# Reading an antibody interface on an NTF2 family protein, substitution by substitution

The target was a nuclear transport factor 2 (NTF2) family protein from Phenylobacterium, or possibly one domain of it: MSRAEIVRAYLKAIEDRGDSLGCFAEDAVQEEFPNALVPTGARRTLADLREAAERGQGVLRSETYEVINLLESGNVVAAEVLWRGVLAVPLRSLQPGDAMKARFAVFFEFEGDKIRRQRNYDCFEPF

The starting binder was an antibody Fv, made of heavy and light variable domains: VH: QVQLVQSGAEVKKPGASVKVSCKASGYTFIYSYIHWVRQAPGQGLEWMGYIDGTNGETKYNEKFRGKATMTSDTSASTAYMELSSLRSDDTAVYYCARSLAKLLVIFYWGQGTTVTVSS VL: DIVMTQSPSTLSASVGDRVTITCKASQDIGNKLAWYQQKPGKAPKLLISDIFGLISGVPSRFSGSGSGTEFTLTISSLQPDDFATYFCQQLKSSSVTFGQGTKLEIK

Predicted complex (target, then binder):
Amino acid sequence: MSRAEIVRAYLKAIEDRGDSLGCFAEDAVQEEFPNALVPTGARRTLADLREAAERGQGVLRSETYEVINLLESGNVVAAEVLWRGVLAVPLRSLQPGDAMKARFAVFFEFEGDKIRRQRNYDCFEPF
Amino acid sequence: QVQLVQSGAEVKKPGASVKVSCKASGYTFIYSYIHWVRQAPGQGLEWMGYIDGTNGETKYNEKFRGKATMTSDTSASTAYMELSSLRSDDTAVYYCARSLAKLLVIFYWGQGTTVTVSS
Amino acid sequence: DIVMTQSPSTLSASVGDRVTITCKASQDIGNKLAWYQQKPGKAPKLLISDIFGLISGVPSRFSGSGSGTEFTLTISSLQPDDFATYFCQQLKSSSVTFGQGTKLEIK
Repeated sequence: MSRAEIVRAYLKAIEDRGDSLGCFAEDAVQEEFPNALVPTGARRTLADLREAAERGQGVLRSETYEVINLLESGNVVAAEVLWRGVLAVPLRSLQPGDAMKARFAVFFEFEGDKIRRQRNYDCFEPF
Repeated sequence: QVQLVQSGAEVKKPGASVKVSCKASGYTFIYSYIHWVRQAPGQGLEWMGYIDGTNGETKYNEKFRGKATMTSDTSASTAYMELSSLRSDDTAVYYCARSLAKLLVIFYWGQGTTVTVSS
Repeated sequence: DIVMTQSPSTLSASVGDRVTITCKASQDIGNKLAWYQQKPGKAPKLLISDIFGLISGVPSRFSGSGSGTEFTLTISSLQPDDFATYFCQQLKSSSVTFGQGTKLEIK
């Protein structure tokens, strides 16, 4: 499985509510830069990612990751994603059934076939 | 639209029991806790416990262990809370309330069920 | 259990006033707190939480601040609709606890 295929499978696992964390190295770090949803950004270990996934259960009815561009060079994969999340609960100005929308740019640095580092640039539509 | 609709007001004598229902509409119980919260007249909010909408597991405030029994019927999207051995100081409004299982923020409250215990 | 202590228990204020309500936790809860408004004869209503922010339909005059053990709810310019009782809830422990409430009354 190519690294590009691993990234596509990762995003699909999130959509399908499957195990999306199996593709990460044990010492993986995700960095989410400041954005409208997370104004101060966040830096997450694999344990933090697991906790965040558990804590987020039930927030969205559904979400989609439309990959519009995917580039691979060496051990790096970059994905440009149109993201849509339909809320199951109220969030800020949005009501259940409303969609959050964003463009993501995501950089995945691999160590072998495992994601070792992930950097998220999340451009949310206003909410 | 998500609603929690509770059964109607109850008047009971001391020593009786009462079972209050809480029906969810517009949303399923999965990934949710259904909490029961008591409010005696003129008093604050007192958490009694929750039932996990996914697996039926319960957690009780120790003050109410043995007094309250929480159950659910997942196919009917209905939670129940039964109070036994009623006393006059059990007179209160009883709310059901819904949170996400891991986030605990209560997004939705039932309208409340008034239970009056008097001789 | 994490004990939540609100102050004041009762607050008298006039329309247009800036008011603050304090909630203190018995241990560090990070920013894991929610605020509720309850009008007489009605169920509580969620106003603010740390993750979900100011809830849709809640006026922008409401704001929350704080971290660790001390938190405040602020109403920047009090309106007639704001006379109610306010509760905080810690979101850290599944052994749920509320503050005892702050009743906001018209002066």

The site centered on two features of the target: a helical stretch containing Arg55, Gln57, Gly58 and Val59, and a loop running from the nonpolar Val89, Pro90 and Leu91 through to Gln95. In the starting design, the heavy chain's CDR-H3 loop touched both, CDR-H1 rested on the helix, and the light chain's CDR-L2 lay along the target loop. Residues are numbered sequentially along each chain, so the numbers may differ from standard antibody schemes.

All structures and binding effects described here were predicted by computer, and none was measured in a laboratory. Each design was built from the best one so far, called the incumbent, and compared with it.

## 1. Heavy L100P

Heavy Leu100, in CDR-H3, sat against target Gly58, Val59 and Val89, spanning helix and loop. With proline in its place, the design ranked lower, and the starting sequence remained the incumbent.

The prediction gave no reliable arrangement for the complex, so the new contacts were unknown. Proline has a shorter reach than leucine and restricts the backbone, and either property may have been a drawback in this version of the loop.

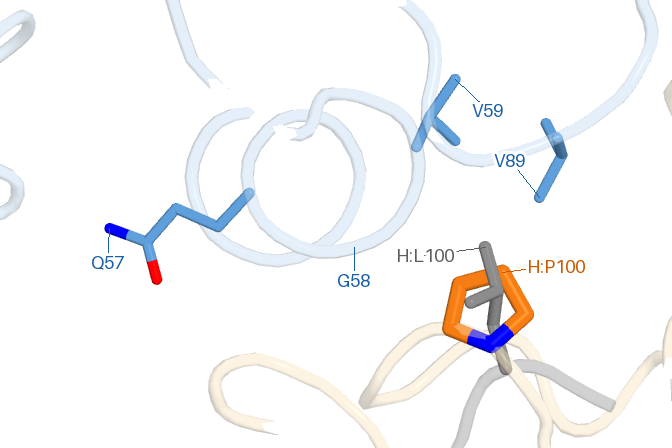
Heavy L100P near target Gln57, Gly58, Val59 and Val89, with the old side chain in gray, the new one in orange and target residues in blue. Here and below, any dashes link polar atoms that lie close in one sampled model; the text follows the consensus of the predictions, so the two can differ.

## 2. Light K32D

This substitution reversed the charge of light Lys32, a CDR-L1 residue lying close to the similarly positive target Arg55. It was computed to be favorable, and the design became the incumbent.

Asp32 formed a salt bridge with Arg55. The likely benefit was twofold, since one change both removed a repulsion and supplied an attraction.

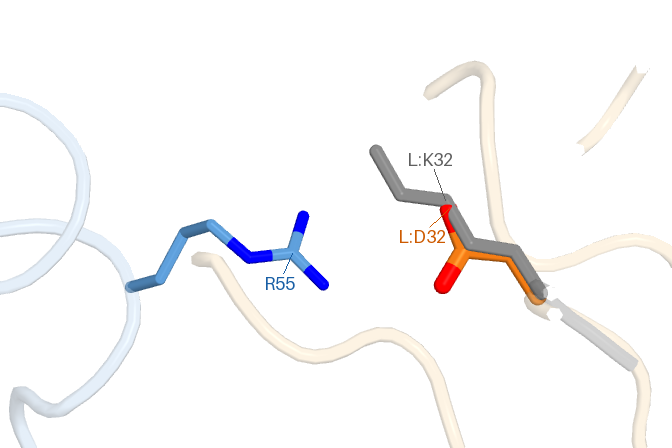
Light K32D beside target Arg55.

## 3. Heavy L100S

Serine replaced heavy Leu100, which still touched target Gly58, Val59 and Val89. The predicted effect was strongly negative.

The antibody could not be placed on the target with confidence. A small, polar serine would probably cover the two valines poorly, and their side chains offer its hydroxyl no hydrogen bond.

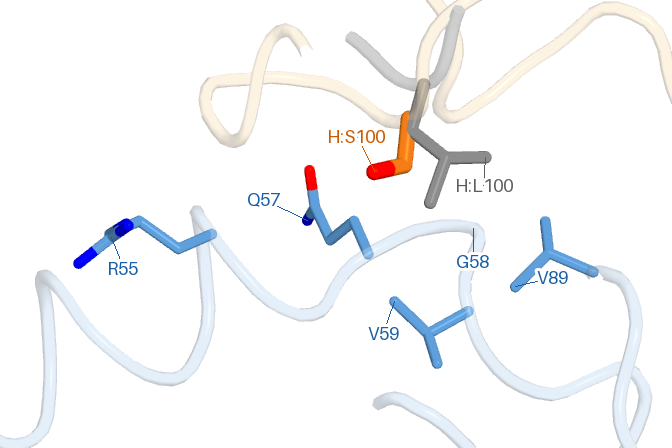
Heavy L100S with target Arg55, Gln57, Gly58, Val59 and Val89.

## 4. Heavy L100N

The same leucine, on the same glycine and valine patch, was changed to asparagine. This design was expected to be a much weaker binder than the incumbent.

No dependable binding geometry emerged. Asparagine is close to leucine in size and branching, which suggested that polarity was the problem: burying an amide is costly unless something replaces its hydrogen bonds to water.

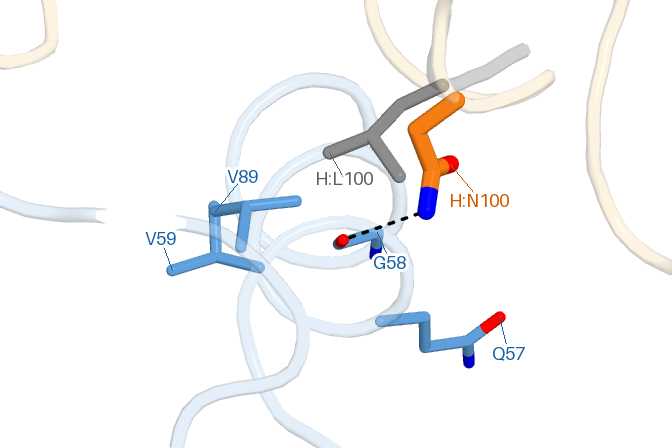
Heavy L100N among target Gln57, Gly58, Val59 and Val89.

## 5. Heavy K102N

Further along CDR-H3, heavy Lys102 lay against target Glu54 and Arg55. Substituting asparagine was expected to hurt binding, and lysine stayed.

Asn102 kept the contact with Arg55 but no longer reached Glu54. Lysine's length and positive charge probably suited that acidic neighbor better than a short, neutral amide did.

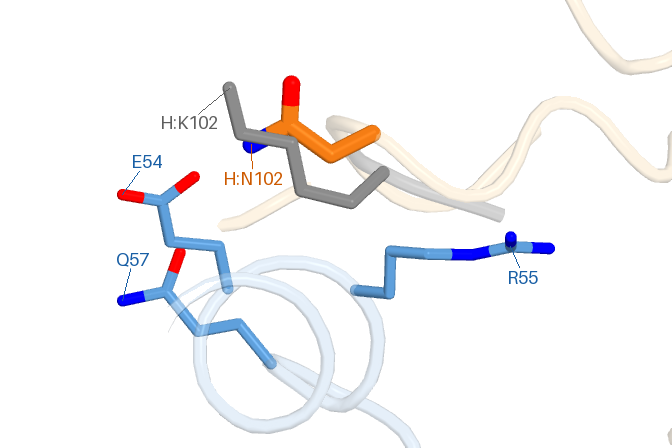
Heavy K102N next to target Glu54, Arg55 and Gln57.

## 6. Heavy K102G

Glycine was next to replace heavy Lys102 beside target Glu54 and Arg55. The design ranked far lower.

Its modelled complex was too uncertain to read contacts from. Glycine has no side chain to lay on the helix and may also have loosened CDR-H3, which would explain a larger penalty than asparagine's.

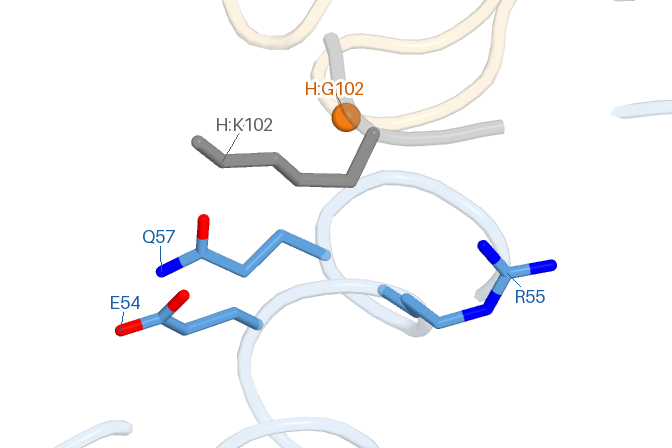
Heavy K102G, overlaid on the incumbent's pose, with target Glu54, Arg55 and Gln57.

## 7. Heavy L100M

Here methionine took the place of heavy Leu100 against target Gly58, Val59 and Val89. The substitution was computed to be highly unfavorable.

The prediction did not settle on a trustworthy complex. Since methionine is also nonpolar, hydrophobicity alone seemed insufficient here. The position may need a compact shape that a longer, more flexible chain cannot provide.

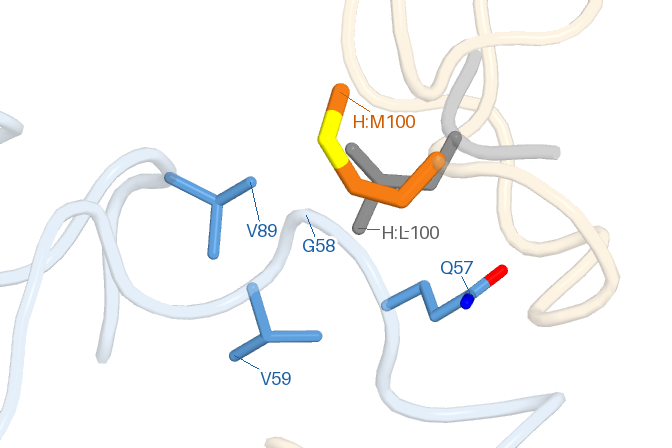
Heavy L100M facing target Gln57, Gly58, Val59 and Val89.

## 8. Heavy F107L

Heavy Phe107, near the end of CDR-H3, covered Val89 and Pro90 of the target loop. With leucine there, the antibody was expected to be a far weaker binder.

No contacts could be assigned reliably. Aromatic rings often stack well against proline, so the smaller leucine may have lacked the broad, flat face that this spot favored.

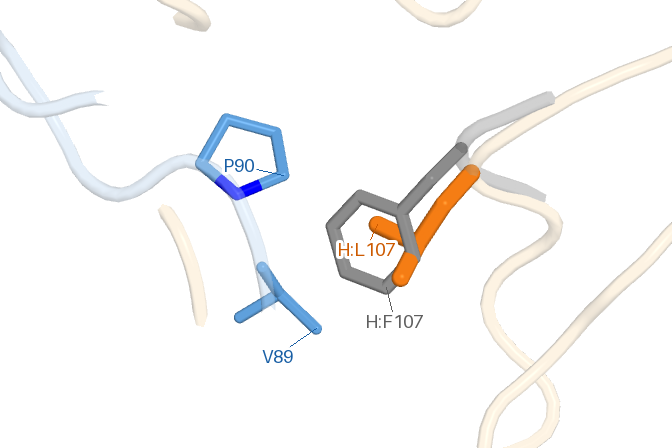
Heavy F107L beside target Val89 and Pro90.

## 9. Light F52Y

Light Phe52, in CDR-L2, nestled among target Val59, Val89 and Leu91 while its backbone hydrogen bonded to the backbone of Arg92. Changing it to tyrosine had a large negative predicted effect, leaving light K32D as the only substitution carried forward so far.

The variant's placement was uncertain. Tyrosine adds only a hydroxyl, so a plausible reading was that this nonpolar hollow had no room or no partner for it.

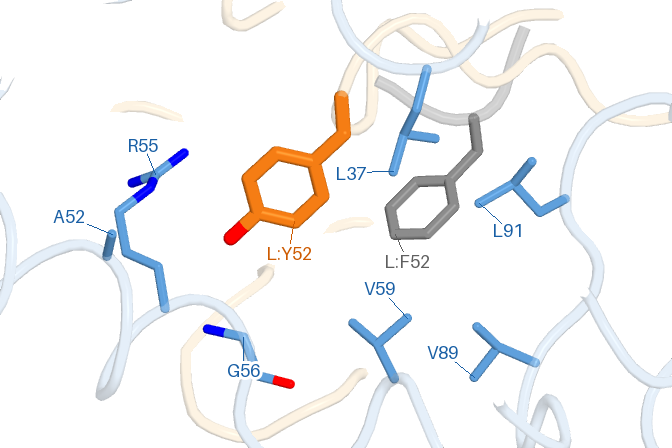
Light F52Y, overlaid on the incumbent's pose, with target residues including Leu37, Val59, Val89 and Leu91.

## 10. Heavy L100P and heavy A101R

Two CDR-H3 neighbors changed together. Heavy Leu100, which touched target Gly58, Val59 and Val89, became proline, and heavy Ala101, which had no consistent target contact, became arginine. The design ranked higher and took over as the incumbent.

Pro100 rested on Gly58 and Val59 without reaching Val89, and Arg101 made a salt bridge with target Glu54. Heavy Lys102 also gained a salt bridge to Glu54, and light Ile51 gained a backbone hydrogen bond to target Arg92, while heavy Tyr31 lost touch with Gly58.

The new charge pairing may have outweighed a cost from proline, or proline may have shaped the loop to present the basic residues. Design 1 had tested proline without light Asp32, and A101R was not tried alone, so the credit belonged to the pair.

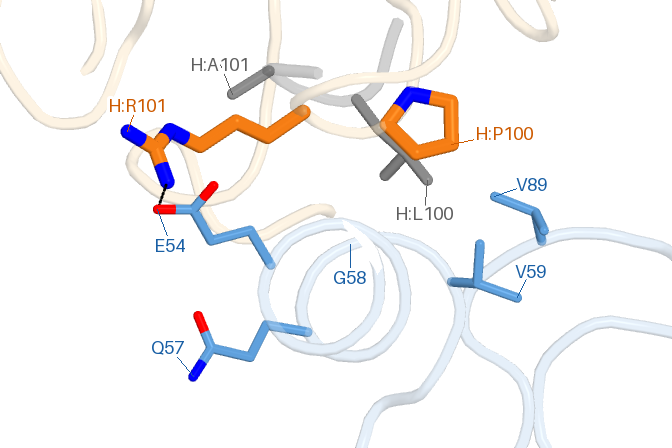
Heavy L100P and A101R with target Glu54, Gln57, Gly58, Val59 and Val89.

## 11. Light I51F

Light Ile51, in CDR-L2, met the target only through its backbone hydrogen bond to Arg92. Phenylalanine at this position was expected to help, and it was carried into a new incumbent.

Phe51 preserved that bond and added side chain contacts with target Leu37 and Leu91. The larger ring apparently reached nonpolar surface that isoleucine had left unused.

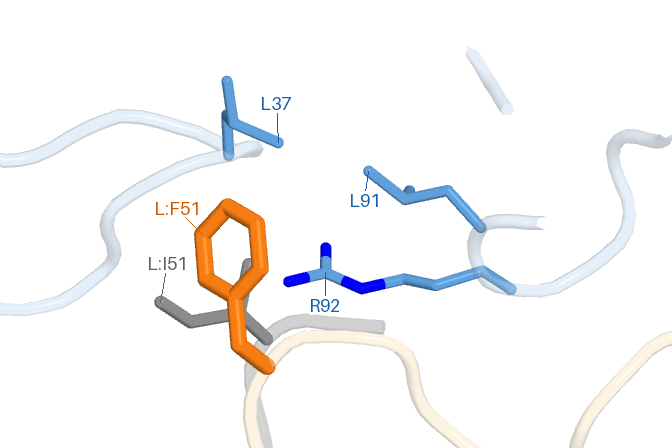
Light I51F near target Leu37, Leu91 and Arg92.

## 12. Heavy R101Y

Heavy Arg101 lay along target Glu54 and formed a salt bridge with it. Exchanging it for tyrosine was computed to be strongly unfavorable.

Tyr101 still touched Glu54, but the salt bridge was gone. Heavy Tyr27 also lost its packing against target Gly58, as did heavy Pro100 against Val59. This suggested that arginine's charge mattered beyond its bulk, perhaps by helping to seat the heavy chain on the helix.

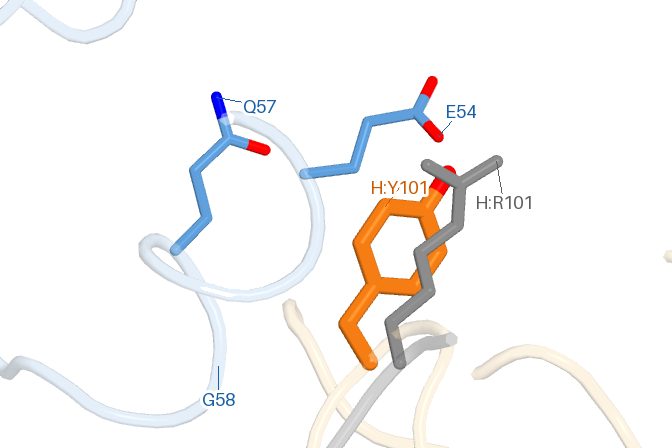
Heavy R101Y alongside target Glu54, Gln57 and Gly58.

## 13. Heavy L103Y and light S56K

Tyrosine replaced heavy Leu103, which leaned on target Arg55 from CDR-H3, and lysine replaced light Ser56, which hydrogen bonded to target Gln95 from CDR-L2. The combination ranked lower, and neither substitution was kept.

Tyr103 touched both Arg55 and Val59, and heavy Lys102 gained a backbone hydrogen bond to Arg55. However, Lys56 met Gln95 without a hydrogen bond, and packing was lost between heavy Tyr27 and target Gly58 and between heavy Pro100 and Val59. The losses may have outweighed the gains, though neither substitution could be blamed individually.

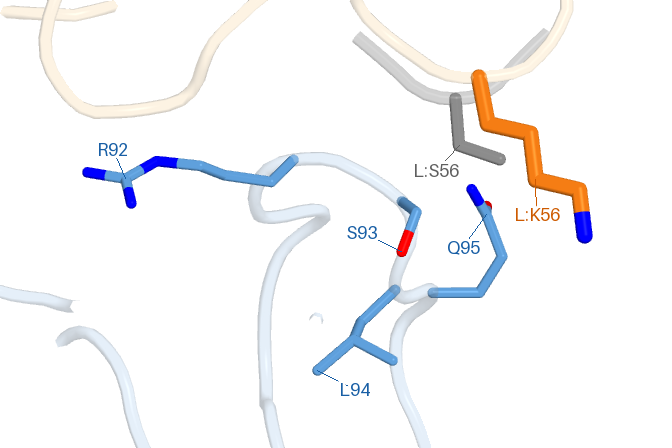
Light S56K with target Arg92, Ser93, Leu94 and Gln95.

## 14. Heavy Y31R and light F52I

Heavy Tyr31, a CDR-H1 residue resting on target Arg17 and Gln57, became arginine. Light Phe52, which contacted target Val59, Val89, Leu91 and the Arg92 backbone, became isoleucine. The result was expected to be a much weaker binder.

Arg31 kept the Gln57 contact but brought a positive charge close to Arg17. Ile52 touched only Leu91 and lacked the backbone bond. Heavy Tyr27 also lost its hydrogen bond to the target Gly58 backbone and its packing against Gly58 and Ala88. Repulsion and a poorly filled hollow were both plausible causes, and this design could not separate them.

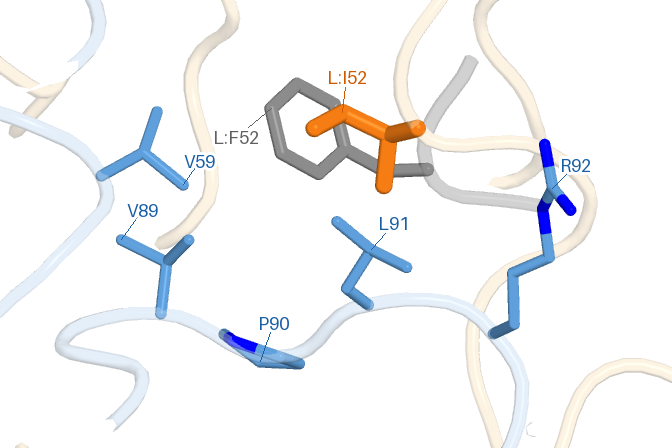
Light F52I among target Val59, Val89, Pro90, Leu91 and Arg92.

## 15. Heavy K102G

Glycine was tried again at heavy Lys102, which now formed a salt bridge with target Glu54 as well as lying against Glu54 and Arg55. The predicted effect was negative, and lysine was retained.

Gly102 only grazed Arg55, and heavy Tyr27 no longer packed against target Gly58. The penalty was milder than in design 6, possibly because heavy Arg101 now offered Glu54 another partner, although the incumbent had changed elsewhere too.

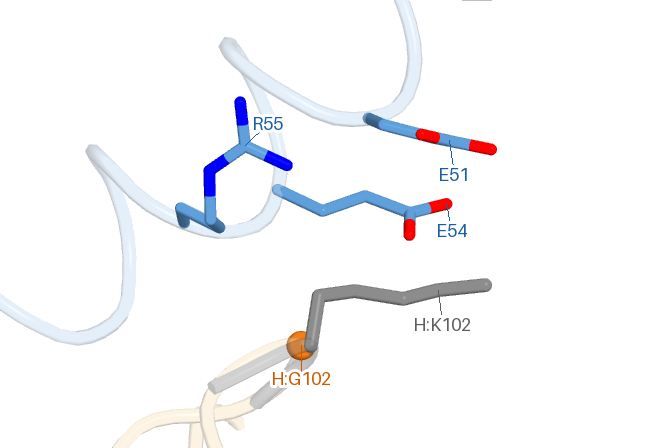
Heavy K102G near target Glu51, Glu54 and Arg55.

## 16. Heavy P100F and light F52E

Phenylalanine replaced heavy Pro100, which sat on target Gly58 and Val59. Glutamate replaced light Phe52, which met target Val59, Val89 and Leu91 and bonded to the Arg92 backbone. The design ranked far lower, and the incumbent stood.

The prediction offered no convincing placement. A charge in the nonpolar hollow would probably be costly, and a bulky ring at heavy position 100 might crowd the helix, but their separate effects were unknown.

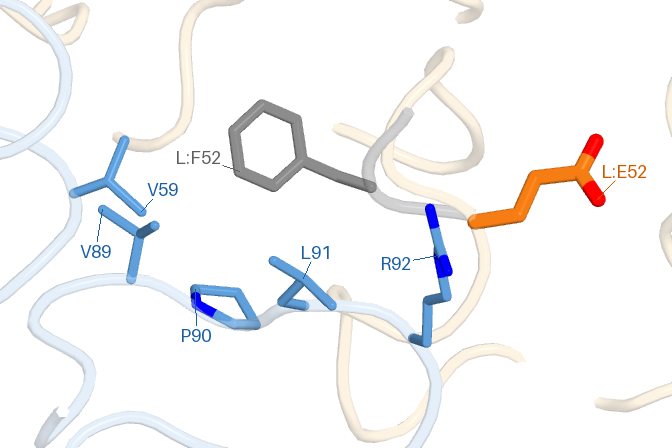
Light F52E, overlaid on the incumbent's pose, with target Val59, Val89, Pro90, Leu91 and Arg92.

## The highest-ranked design

Design 11 was the best overall, carrying heavy L100P and A101R with light K32D and I51F. It ranked far higher than the start, and its interface was predicted with confidence.

Its sequence was: VH: QVQLVQSGAEVKKPGASVKVSCKASGYTFIYSYIHWVRQAPGQGLEWMGYIDGTNGETKYNEKFRGKATMTSDTSASTAYMELSSLRSDDTAVYYCARSPRKLLVIFYWGQGTTVTVSS VL: DIVMTQSPSTLSASVGDRVTITCKASQDIGNDLAWYQQKPGKAPKLLISDFFGLISGVPSRFSGSGSGTEFTLTISSLQPDDFATYFCQQLKSSSVTFGQGTKLEIK

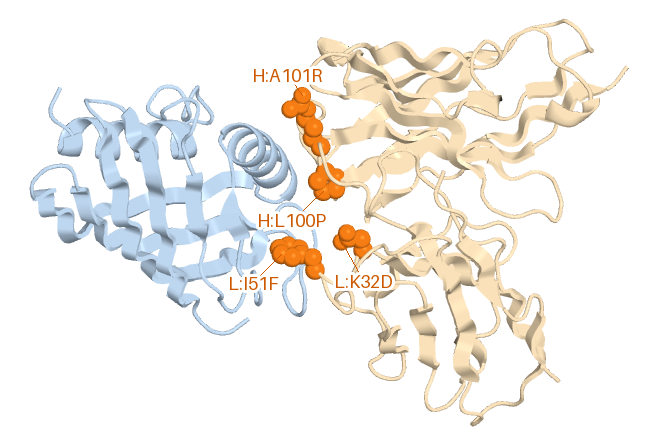
The whole final complex, with the target in pale blue, the binder in pale orange and side chains that differ from the start as orange spheres.

## What this target wants from a binder

Along the target helix, the predictions favored long, positive side chains at heavy positions 101 and 102, both paired with Glu54. Near target Arg55, they preferred aspartate to lysine at light position 32, although that salt bridge was not among the final design's contacts. Heavy position 100 appeared to need a compact, nonpolar residue over Gly58 and Val59: leucine in the starting loop, or proline when accompanied by Arg101.

On the target's nonpolar loop, the predictions favored phenylalanines. Heavy Phe107 covered Val89 and Pro90, light Phe52 fitted among Val59, Val89 and Leu91, and light Phe51 reached Leu37 and Leu91. Both light residues also held target Arg92 through backbone hydrogen bonds. Heavy Tyr27, Tyr31 and Leu103 and light Ile55 and Ser56 completed the interface, but none was tested alone.

The changes to avoid, by these predictions, were polar or long, flexible residues at heavy position 100, loss of the basic side chains facing Glu54, and like charges beside the target's arginines. Even conservative substitutions deserved caution where nonpolar surfaces met, since heavy L100M, heavy F107L and light F52Y each carried a large computed penalty.